# A Minibinder on the Helices of a MarR Regulator

A phenylalanine stood out from a helix of the target, its ring flanked by glutamates a turn away on either side. The target was a MarR-family DNA-binding transcriptional regulator from Thermoclostridium caenicola, and the binder was a 94-residue helical miniprotein.

Target sequence: MVGSALALISAIRDRANRFLEEQMARHGLHGLVTSHGNILYNLFIHKEMSMKELSRVTGKDKSTITALVNKLLDLGYVTRKRDPEDQRSYCVSLTPKGAAMEKAFFQISEELMTTLYRGISEEEQQQLVALLKRIKDNF

Starting binder: SRRRRELRAEFDRLADRFLEALARDPGGEEAARLFRELVEFYRDNLVTRAVSRLMRRLRALGLTSLVLLLQAYVMSDDSDDAEAVVRKVVRKEQ

Modelled complex:
């Protein structure tokens, strides 16, 4: 009936990413992928972050973070300035345009959780996550 | 089930203590410790309805950065030091 667990996990990730990108576009965040969304999400929480901090929270290397931040700069969602305590480093913060998206991101997160677990009880969610953690720990 | 209701009630009691501590001293050690305990309790028990209730309470109080931070911990497997992170977030929100 259902394909292998790995095939389903991959398909779920792909569909969730498309859902997130579609929701971002509906809220005016066109041409962005989920990694851009992750950067913005962290900036809503922390307000200002160094490039090093962004690399840590996203799990992306320096060149990848630079490219992602450059896209956000070009679209006017963030601004970048040299770190006053380390002139070799940059800090990234939200512009007013970027900051205005905070409510949208809260809504997008709620929509994802609602969609993901539609028709799935709290007990079933617990069982699912427990099994996935066990599978993850096998590697 | 009865066990799930008990877990949600236990989370709610912990959330009450957190909000009380937050009201007394927003940047204090007690509030930060209780936030870490809430995240850990959620990760051990996946009390989604109870976490949703706490998020609505935090939103009603205008603590938007804390709502987003709690969402981030709920949605990820990240084990960063929640106490240190929440103190920084609360300070900036003040």
């Amino acid at each position: 009936m259902v394909g292998s667990a790995l095939a389903l996990i991959s398909a779920i990730r792909d569909r969730a990413n498309r859902f997130l990108e579609e929701q971002m576009a509906r809220h005016g965040l066109h041409g962005l992928v989920t990694s851009h969304g992750n950067i913005l999400y962290n900036l809503f929480i922390h307000k200002e972050m160094s490039m090093k901090e962004l690399s840590r929270v996203t799990g992306k290397d320096k060149s990848t973070i630079t490219a992602l931040v450059n896209k956000l700069l070009d679209l006017g969602y963030v601004t970048r300035k040299r770190d006053p305590e380390d002139q070799r480093s940059y800090c990234v913060s939200l512009t007013p345009k970027g900051a205005a998206m905070e409510k949208a991101f809260f809504q997008i997160s709620e929509e994802l959780m609602t969609t993901l677990y539609r028709g799935i009880s709290e007990e079933e969610q617990q069982q699912l996550v427990a099994l996935l953690k066990r599978i993850k720990d096998n590697f | 089930s009865r066990r799930r209701r008990e877990l949600r009630a236990e989370f709610d009691r912990l959330a009450d203590r957190f909000l009380e501590a937050l009201a007394r001293d927003p940047g204090g050690e007690e509030a930060a410790r209780l936030f870490r305990e809430l995240v850990e309790f959620y990760r051990d028990n996946l009390v989604t309805r109870a976490v949703s209730r706490l998020m609505r309470r935090l939103r009603a109080l205008g603590l938007t950065s804390l709502v987003l931070l709690l969402q981030a911990y709920v949605m990820s497997d990240d084990s960063d030091d929640a106490e240190a992170v929440v103190r920084k977030v609360v300070r900036k929100e003040q």

That residue, Phe106, formed a hydrophobic patch with the target's Tyr41, Phe44 and Ile45, against which lay the binder's fourth helix. A more polar stretch of the target, from Glu122 to Val129, met the binder's first helix and the loop leading into its third.

All structures were computed, as was every judgment of whether a replacement strengthened, weakened or preserved binding; nothing was measured. Each mutant was compared with the template, the best design up to that point, and only improvements were carried forward.

## 1. L46Q

With L46Q, the binder was predicted to hold the target far more tightly. Leu46, in the loop before helix 3, had rested against target Gln126 and Val129; glutamine kept both and also reached Gln125. An amide plausibly suited this glutamine-rich surface better, although no hydrogen bond from it was seen. The mutant became the template.

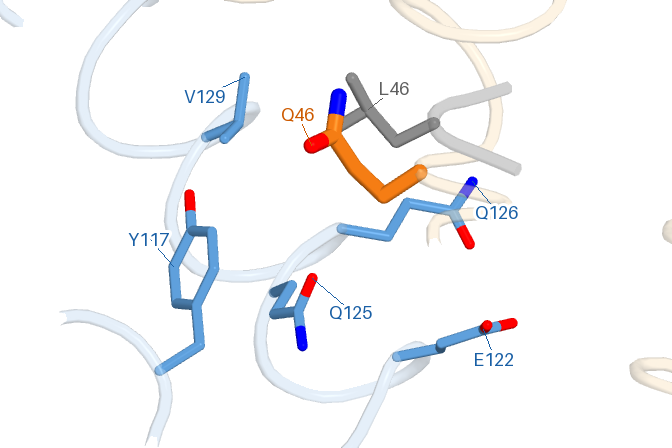
L46Q, with the old side chain in gray, the new one in orange, and target Tyr117, Glu122, Gln125, Gln126 and Val129 in blue. In every panel, a dashed line is a polar contact in that particular model; the text counts only contacts that most of the models share.

## 2. S52M

S52M was expected to leave affinity intact. Ser52, in helix 3, had made no lasting contact, whereas methionine lay against target Glu110, and binder Val74 met target Met113. The added contacts brought no evident benefit, and the template stood.

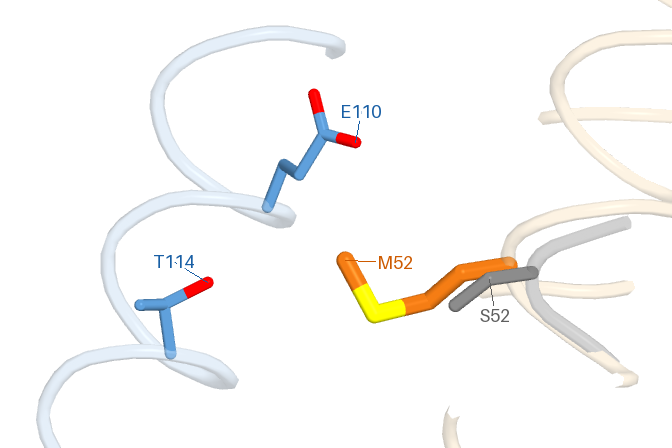
S52M beside target Glu110 and Thr114.

## 3. Q46G and L69F

Placed in the template, Q46G and L69F seemed highly unfavorable to computed binding. The mutant could not be positioned reliably, so its contacts were unknown. Glycine removed the side chain that had met target Gln125, Gln126 and Val129, while phenylalanine in helix 4 may have crowded target Ile45, the partner of Leu69. Either could have been responsible.

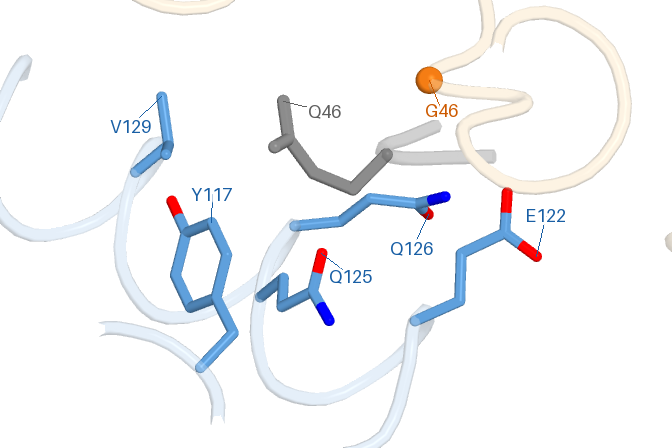
Q46G near target Gln125, Gln126 and Val129.

## 4. L69F and Q71E

With L69F and Q71E, the binder was predicted to bind far less tightly. Again no dependable complex emerged. Gln71, in helix 4, had hydrogen-bonded to target Tyr41, and glutamate would have brought a charge to the edge of the hydrophobic patch. The recurrence of L69F cast suspicion on extra bulk beside target Ile45, but that replacement was never tested alone.

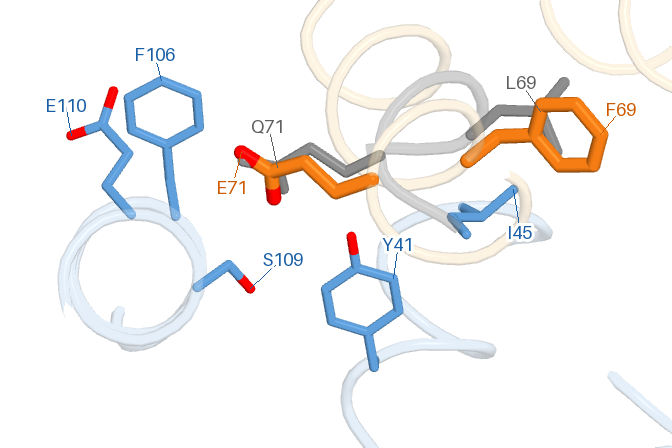
Q71E and L69F, superimposed on the template's pose, near target Tyr41, Ile45 and Phe106.

## 5. R4H and R49Q

R4H and R49Q were expected to preserve affinity. In helix 1, histidine gave up Arg4's salt bridge to target Glu122 but lay against Glu122 and Glu123 and kept the hydrogen bond to Gln126. Residue 49, in helix 3, bonded to target Glu122 through its backbone, which glutamine also supplied. Neither replacement was kept.

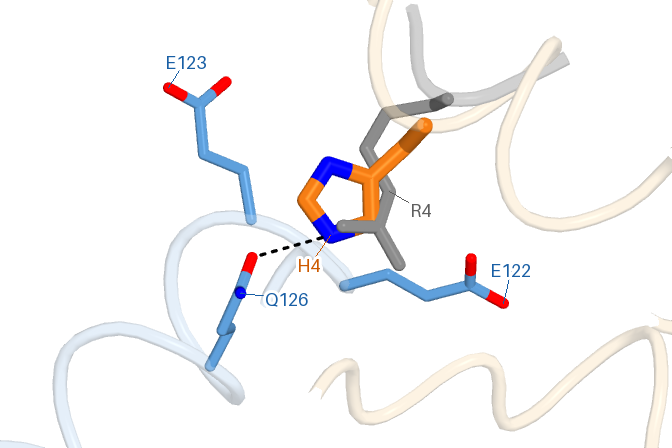
R4H beside target Glu122, Glu123 and Gln126.

## 6. V47R

In the model, V47R seemed strongly unfavorable to binding. The loop valine had only grazed target Glu122. Arginine formed a salt bridge with it, while binder Arg4 left Glu122 and Gln126 for target Glu123. The arginines may have competed, but since Arg4's bridge had just appeared dispensable, this did not account for the size of the loss.

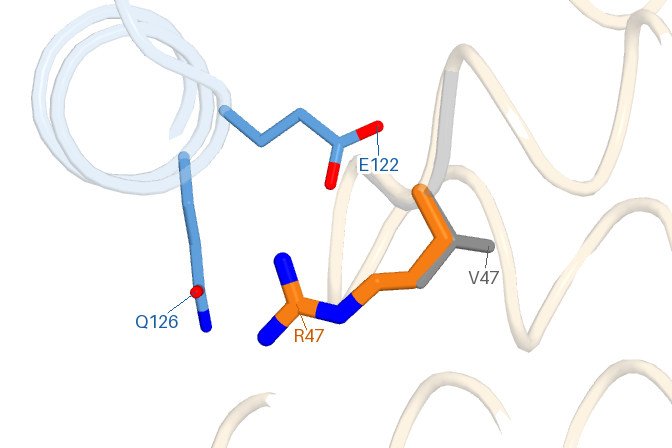
V47R beside target Glu122 and Gln126.

## 7. M75R

With M75R, modelled binding was much weaker. Met75, in helix 4, had brushed target Tyr41, Ser109 and Met113. The mutant found no trustworthy placement, perhaps because these largely nonpolar surroundings offered arginine no countercharge.

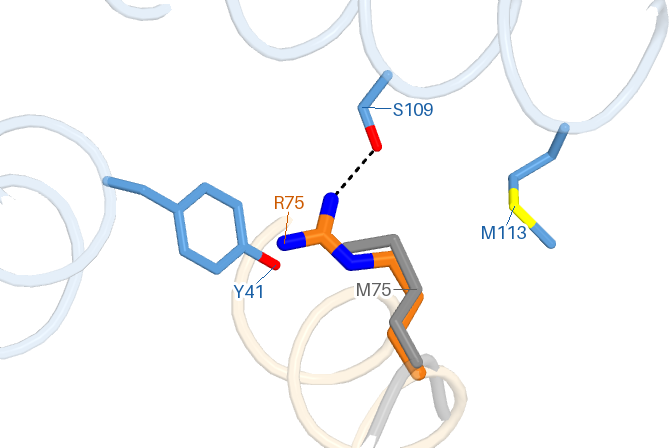
M75R near target Tyr41, Ser109 and Met113.

## 8. Y42L and V89I

Y42L and V89I were expected to lower affinity sharply. Leucine in helix 2 lost Tyr42's slight contact with target Met113, and isoleucine in helix 5 met target Ile45 as valine had. Binder Thr64 lost its hydrogen bond to target Glu102, though backbone bonds formed elsewhere. These shifts explained little; disturbed packing within the binder was one possibility.

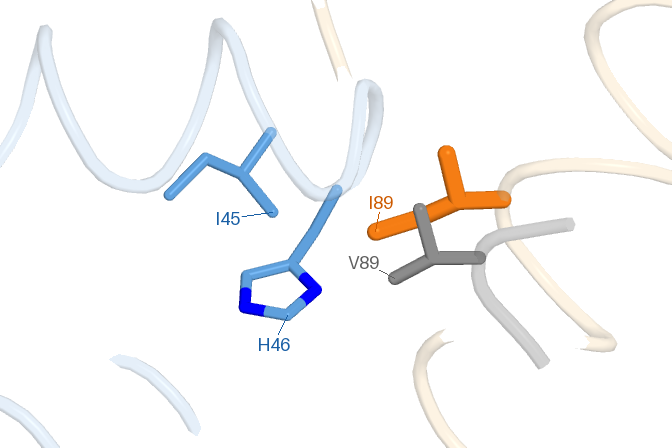
V89I beside target Ile45 and His46.

## 9. R4L and R59M

R4L and R59M seemed unfavorable to predicted binding. Leu4 lay against target Glu122 and Glu123 without arginine's polar bonds. Met59, in helix 3, stayed on target Phe106 and removed a positive charge near target Lys103. Any relief was perhaps outweighed by losses elsewhere, including the contact of binder Gln46 with target Gln125, though neither replacement could be singled out.

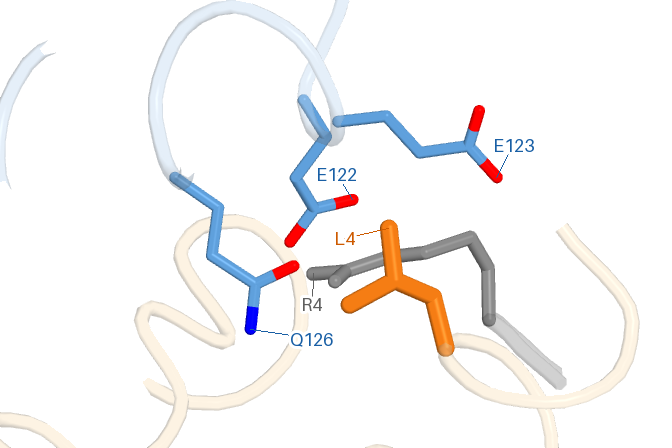
R4L beside target Glu122, Glu123 and Gln126.

## 10. R59Y and L68F

With R59Y and L68F, the binder was predicted to bind more tightly. In helix 4, phenylalanine retained Leu68's contacts with target Tyr41, Phe44, Ile45 and Glu102 and added Phe105 and Phe106, plausibly filling this aromatic site better. Tyr59 rested on Phe106 without repelling target Lys103, and binder Arg56 gained a salt bridge to target Glu110. Both replacements entered the template, their separate contributions unknown.

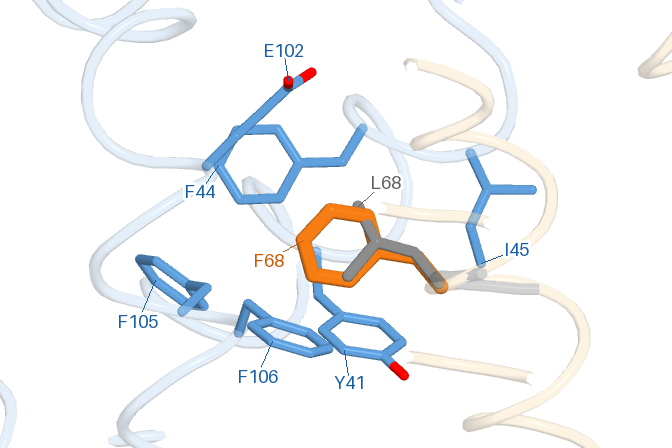
L68F among target Tyr41, Phe44, Ile45, Phe105 and Phe106.

## 11. R4S

R4S was expected to leave affinity unchanged. Arg4 had formed salt bridges with target Glu122 and Glu123 and a hydrogen bond with Gln126; serine scarcely reached the glutamates. Such bonds may be worth little where water competes for them.

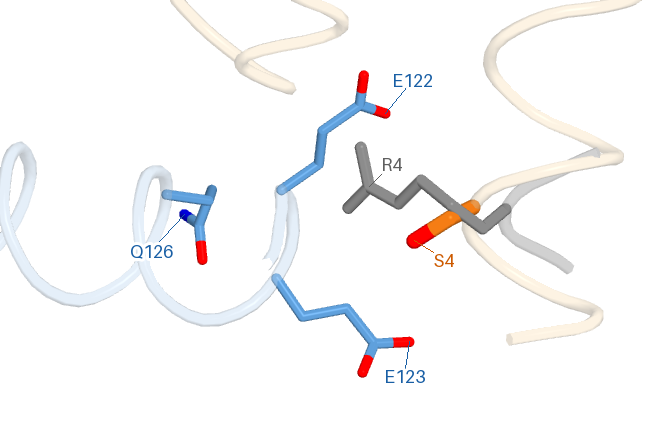
R4S near target Glu122, Glu123 and Gln126.

## 12. Q46N and F68L

Placed in the template, Q46N and F68L seemed very unfavorable to modelled binding. The shorter Asn46 kept target Gln126 but lost Gln125 and Val129, while Leu68 lost target Phe105. Reach appeared to matter, although the cost could not be divided between the two sites.

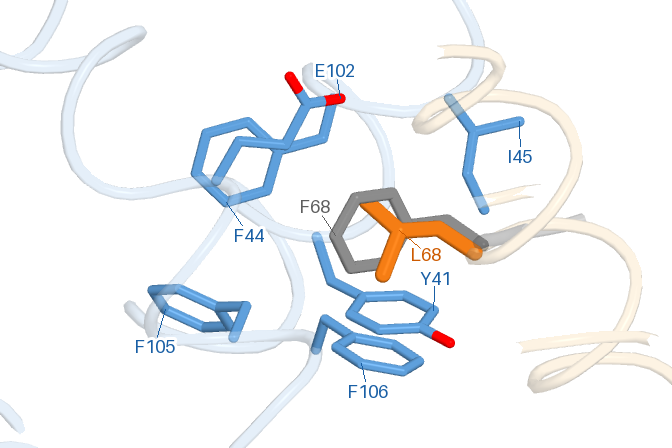
F68L among target Tyr41, Phe44, Ile45, Phe105 and Phe106.

## 13. D44E

With D44E, computed binding was about as tight as before. Both acids, in helix 2, hydrogen-bonded to target Gln126 through the backbone, which presumably made side-chain length unimportant.

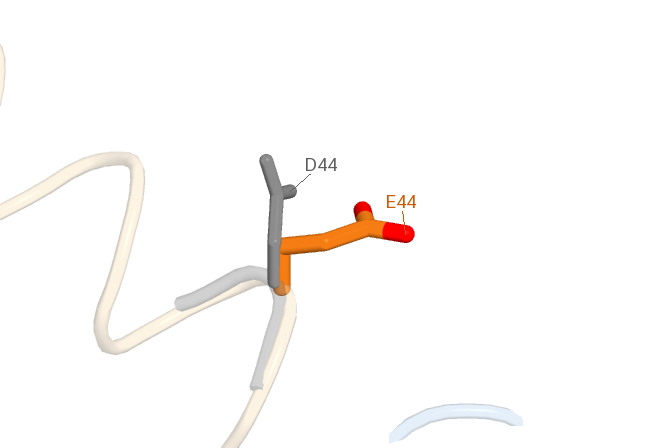
D44E, with no target residue near enough to be shown.

## 14. R8N

R8N was expected to maintain affinity. In helix 1, a salt bridge to target Glu122 became a hydrogen bond. Binder Arg49 formed its own bridge to that glutamate, possibly compensating.

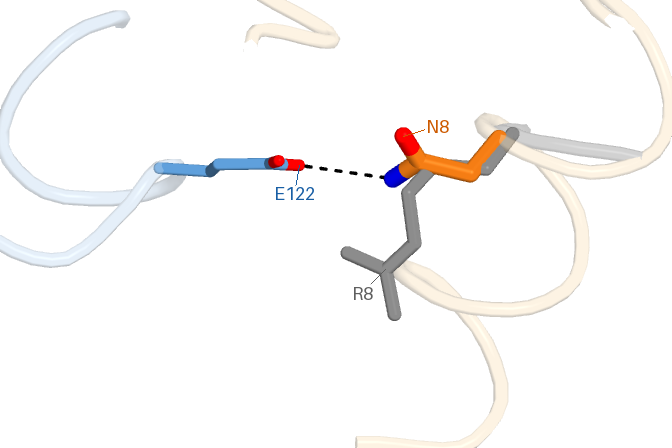
R8N beside target Glu122.

## 15. R49A and M55R

R49A and M55R seemed favorable to predicted binding. Alanine preserved the backbone bond to target Glu122. Met55, in helix 3, had only skimmed target Phe106, whereas arginine lay against the ring and formed a salt bridge with target Glu110. Its long stem and charged tip plausibly suited a ring beside an acid, although binder Gln71 lost its hydrogen bonds to target Tyr41 and Ser109. Both replacements were carried forward.

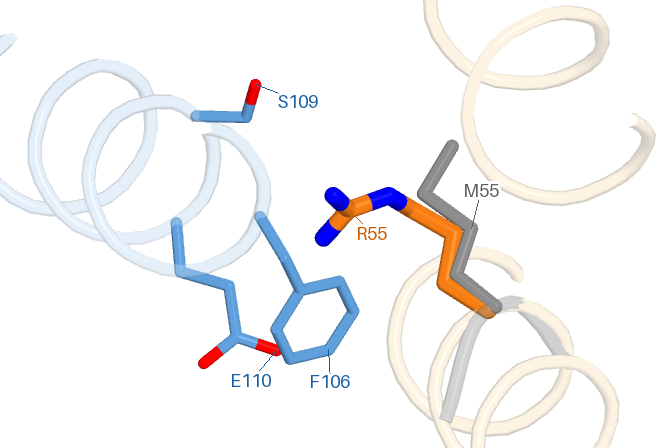
M55R beside target Phe106, Ser109 and Glu110.

## 16. S52M and L66Y

With S52M and L66Y, the binder was predicted to bind less tightly. Met52 met target Glu110 and Met113, while residue 66, in helix 4, made no persistent target contact before or after. Since S52M had been neutral in an earlier template, tyrosine may have disturbed the binder's own packing; the contacts offered no clear explanation.

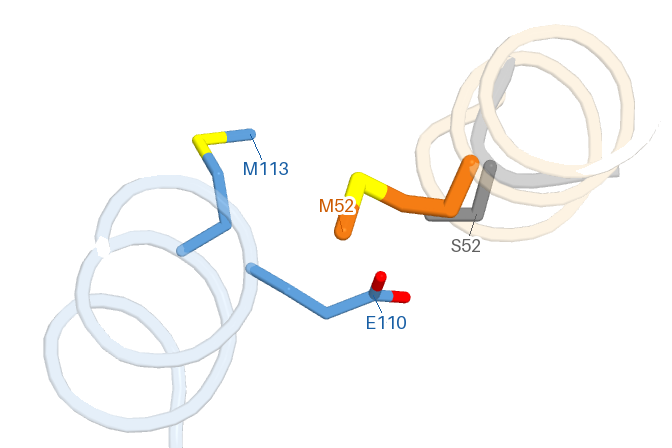
S52M beside target Glu110 and Met113.

## 17. R43F and D44E

R43F and D44E were expected to leave affinity intact. Neither side chain at position 43, in helix 2, engaged the target steadily, and Glu44 retained the backbone bond to target Gln126.

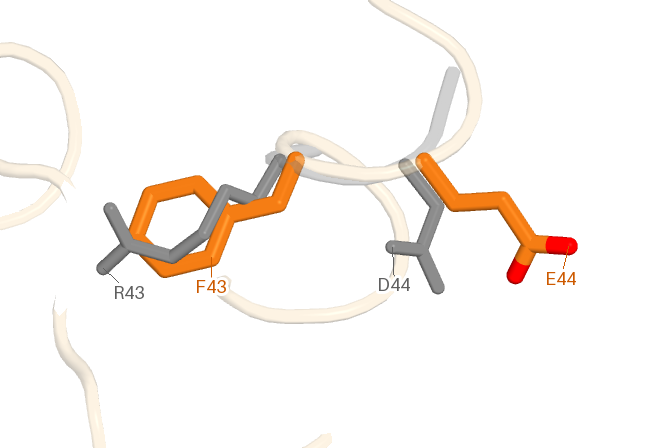
R43F and D44E, with no target residue near enough to be shown.

## 18. T64S and A72S

T64S and A72S seemed inconsequential for computed binding. In helix 4, Ser64 kept threonine's hydroxyl and its hydrogen bond to target Glu102. Ser72, like alanine, lay at the margin of target Tyr41 and Ile45.

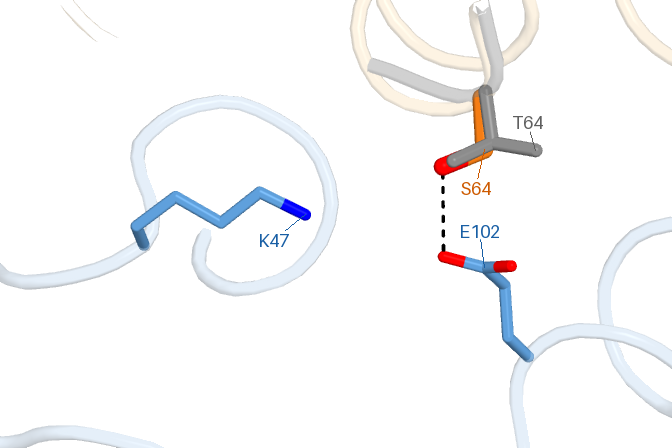
T64S beside target Lys47 and Glu102.

## 19. R55G and D77V

With R55G and D77V, modelled binding was weaker. Glycine surrendered the salt bridge to target Glu110 and most contact with Phe106, and may have loosened helix 3. Valine removed the bridge from loop residue Asp77 to target Lys136. Either replacement could have contributed, and the template stood.

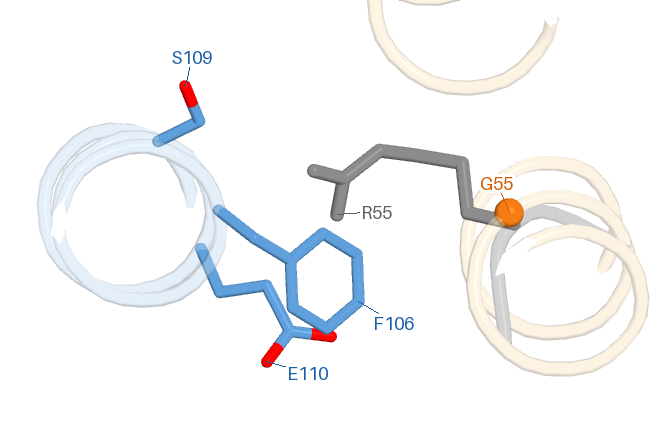
R55G near target Phe106, Ser109 and Glu110.

## What the target wanted from a binder

The best design was mutant 15, carrying L46Q, R49A, M55R, R59Y and L68F. It was predicted to bind far better than the starting binder, with a confidently modelled interface.

Final binder: SRRRRELRAEFDRLADRFLEALARDPGGEEAARLFRELVEFYRDNQVTAAVSRLRRRLYALGLTSLVFLLQAYVMSDDSDDAEAVVRKVVRKEQ

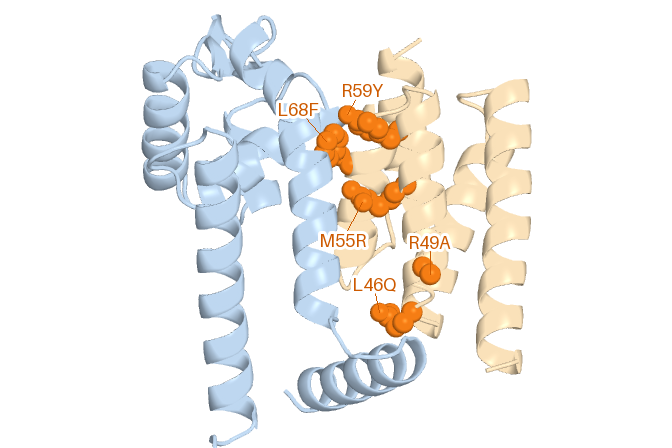
The final complex, with the target in pale blue, the binder in pale orange and the replaced side chains as orange spheres.

The predictions favored glutamine at binder position 46, spanning target Gln125, Gln126 and Val129; this was the only gain traced to a single replacement. Around target Phe106 they favored, on the evidence of paired replacements, aromatic rings at 59 and 68 and an arginine at 55 that also reached target Glu110. The favored design also retained leucine at 69 against target Ile45, a small hydroxyl residue at 64 for Glu102, and an acid at 77 for Lys136. Positions 44 and 49 bonded through the backbone and tolerated the changes tried, while 4 and 8 accepted smaller polar residues.

The predictions argued against arginine at 47 or 75. Less certainly, because these replacements came in pairs, they also disfavored smaller side chains at 42, 46, 55 or 68, greater bulk at 66, 69 or 89, and an acid at 71.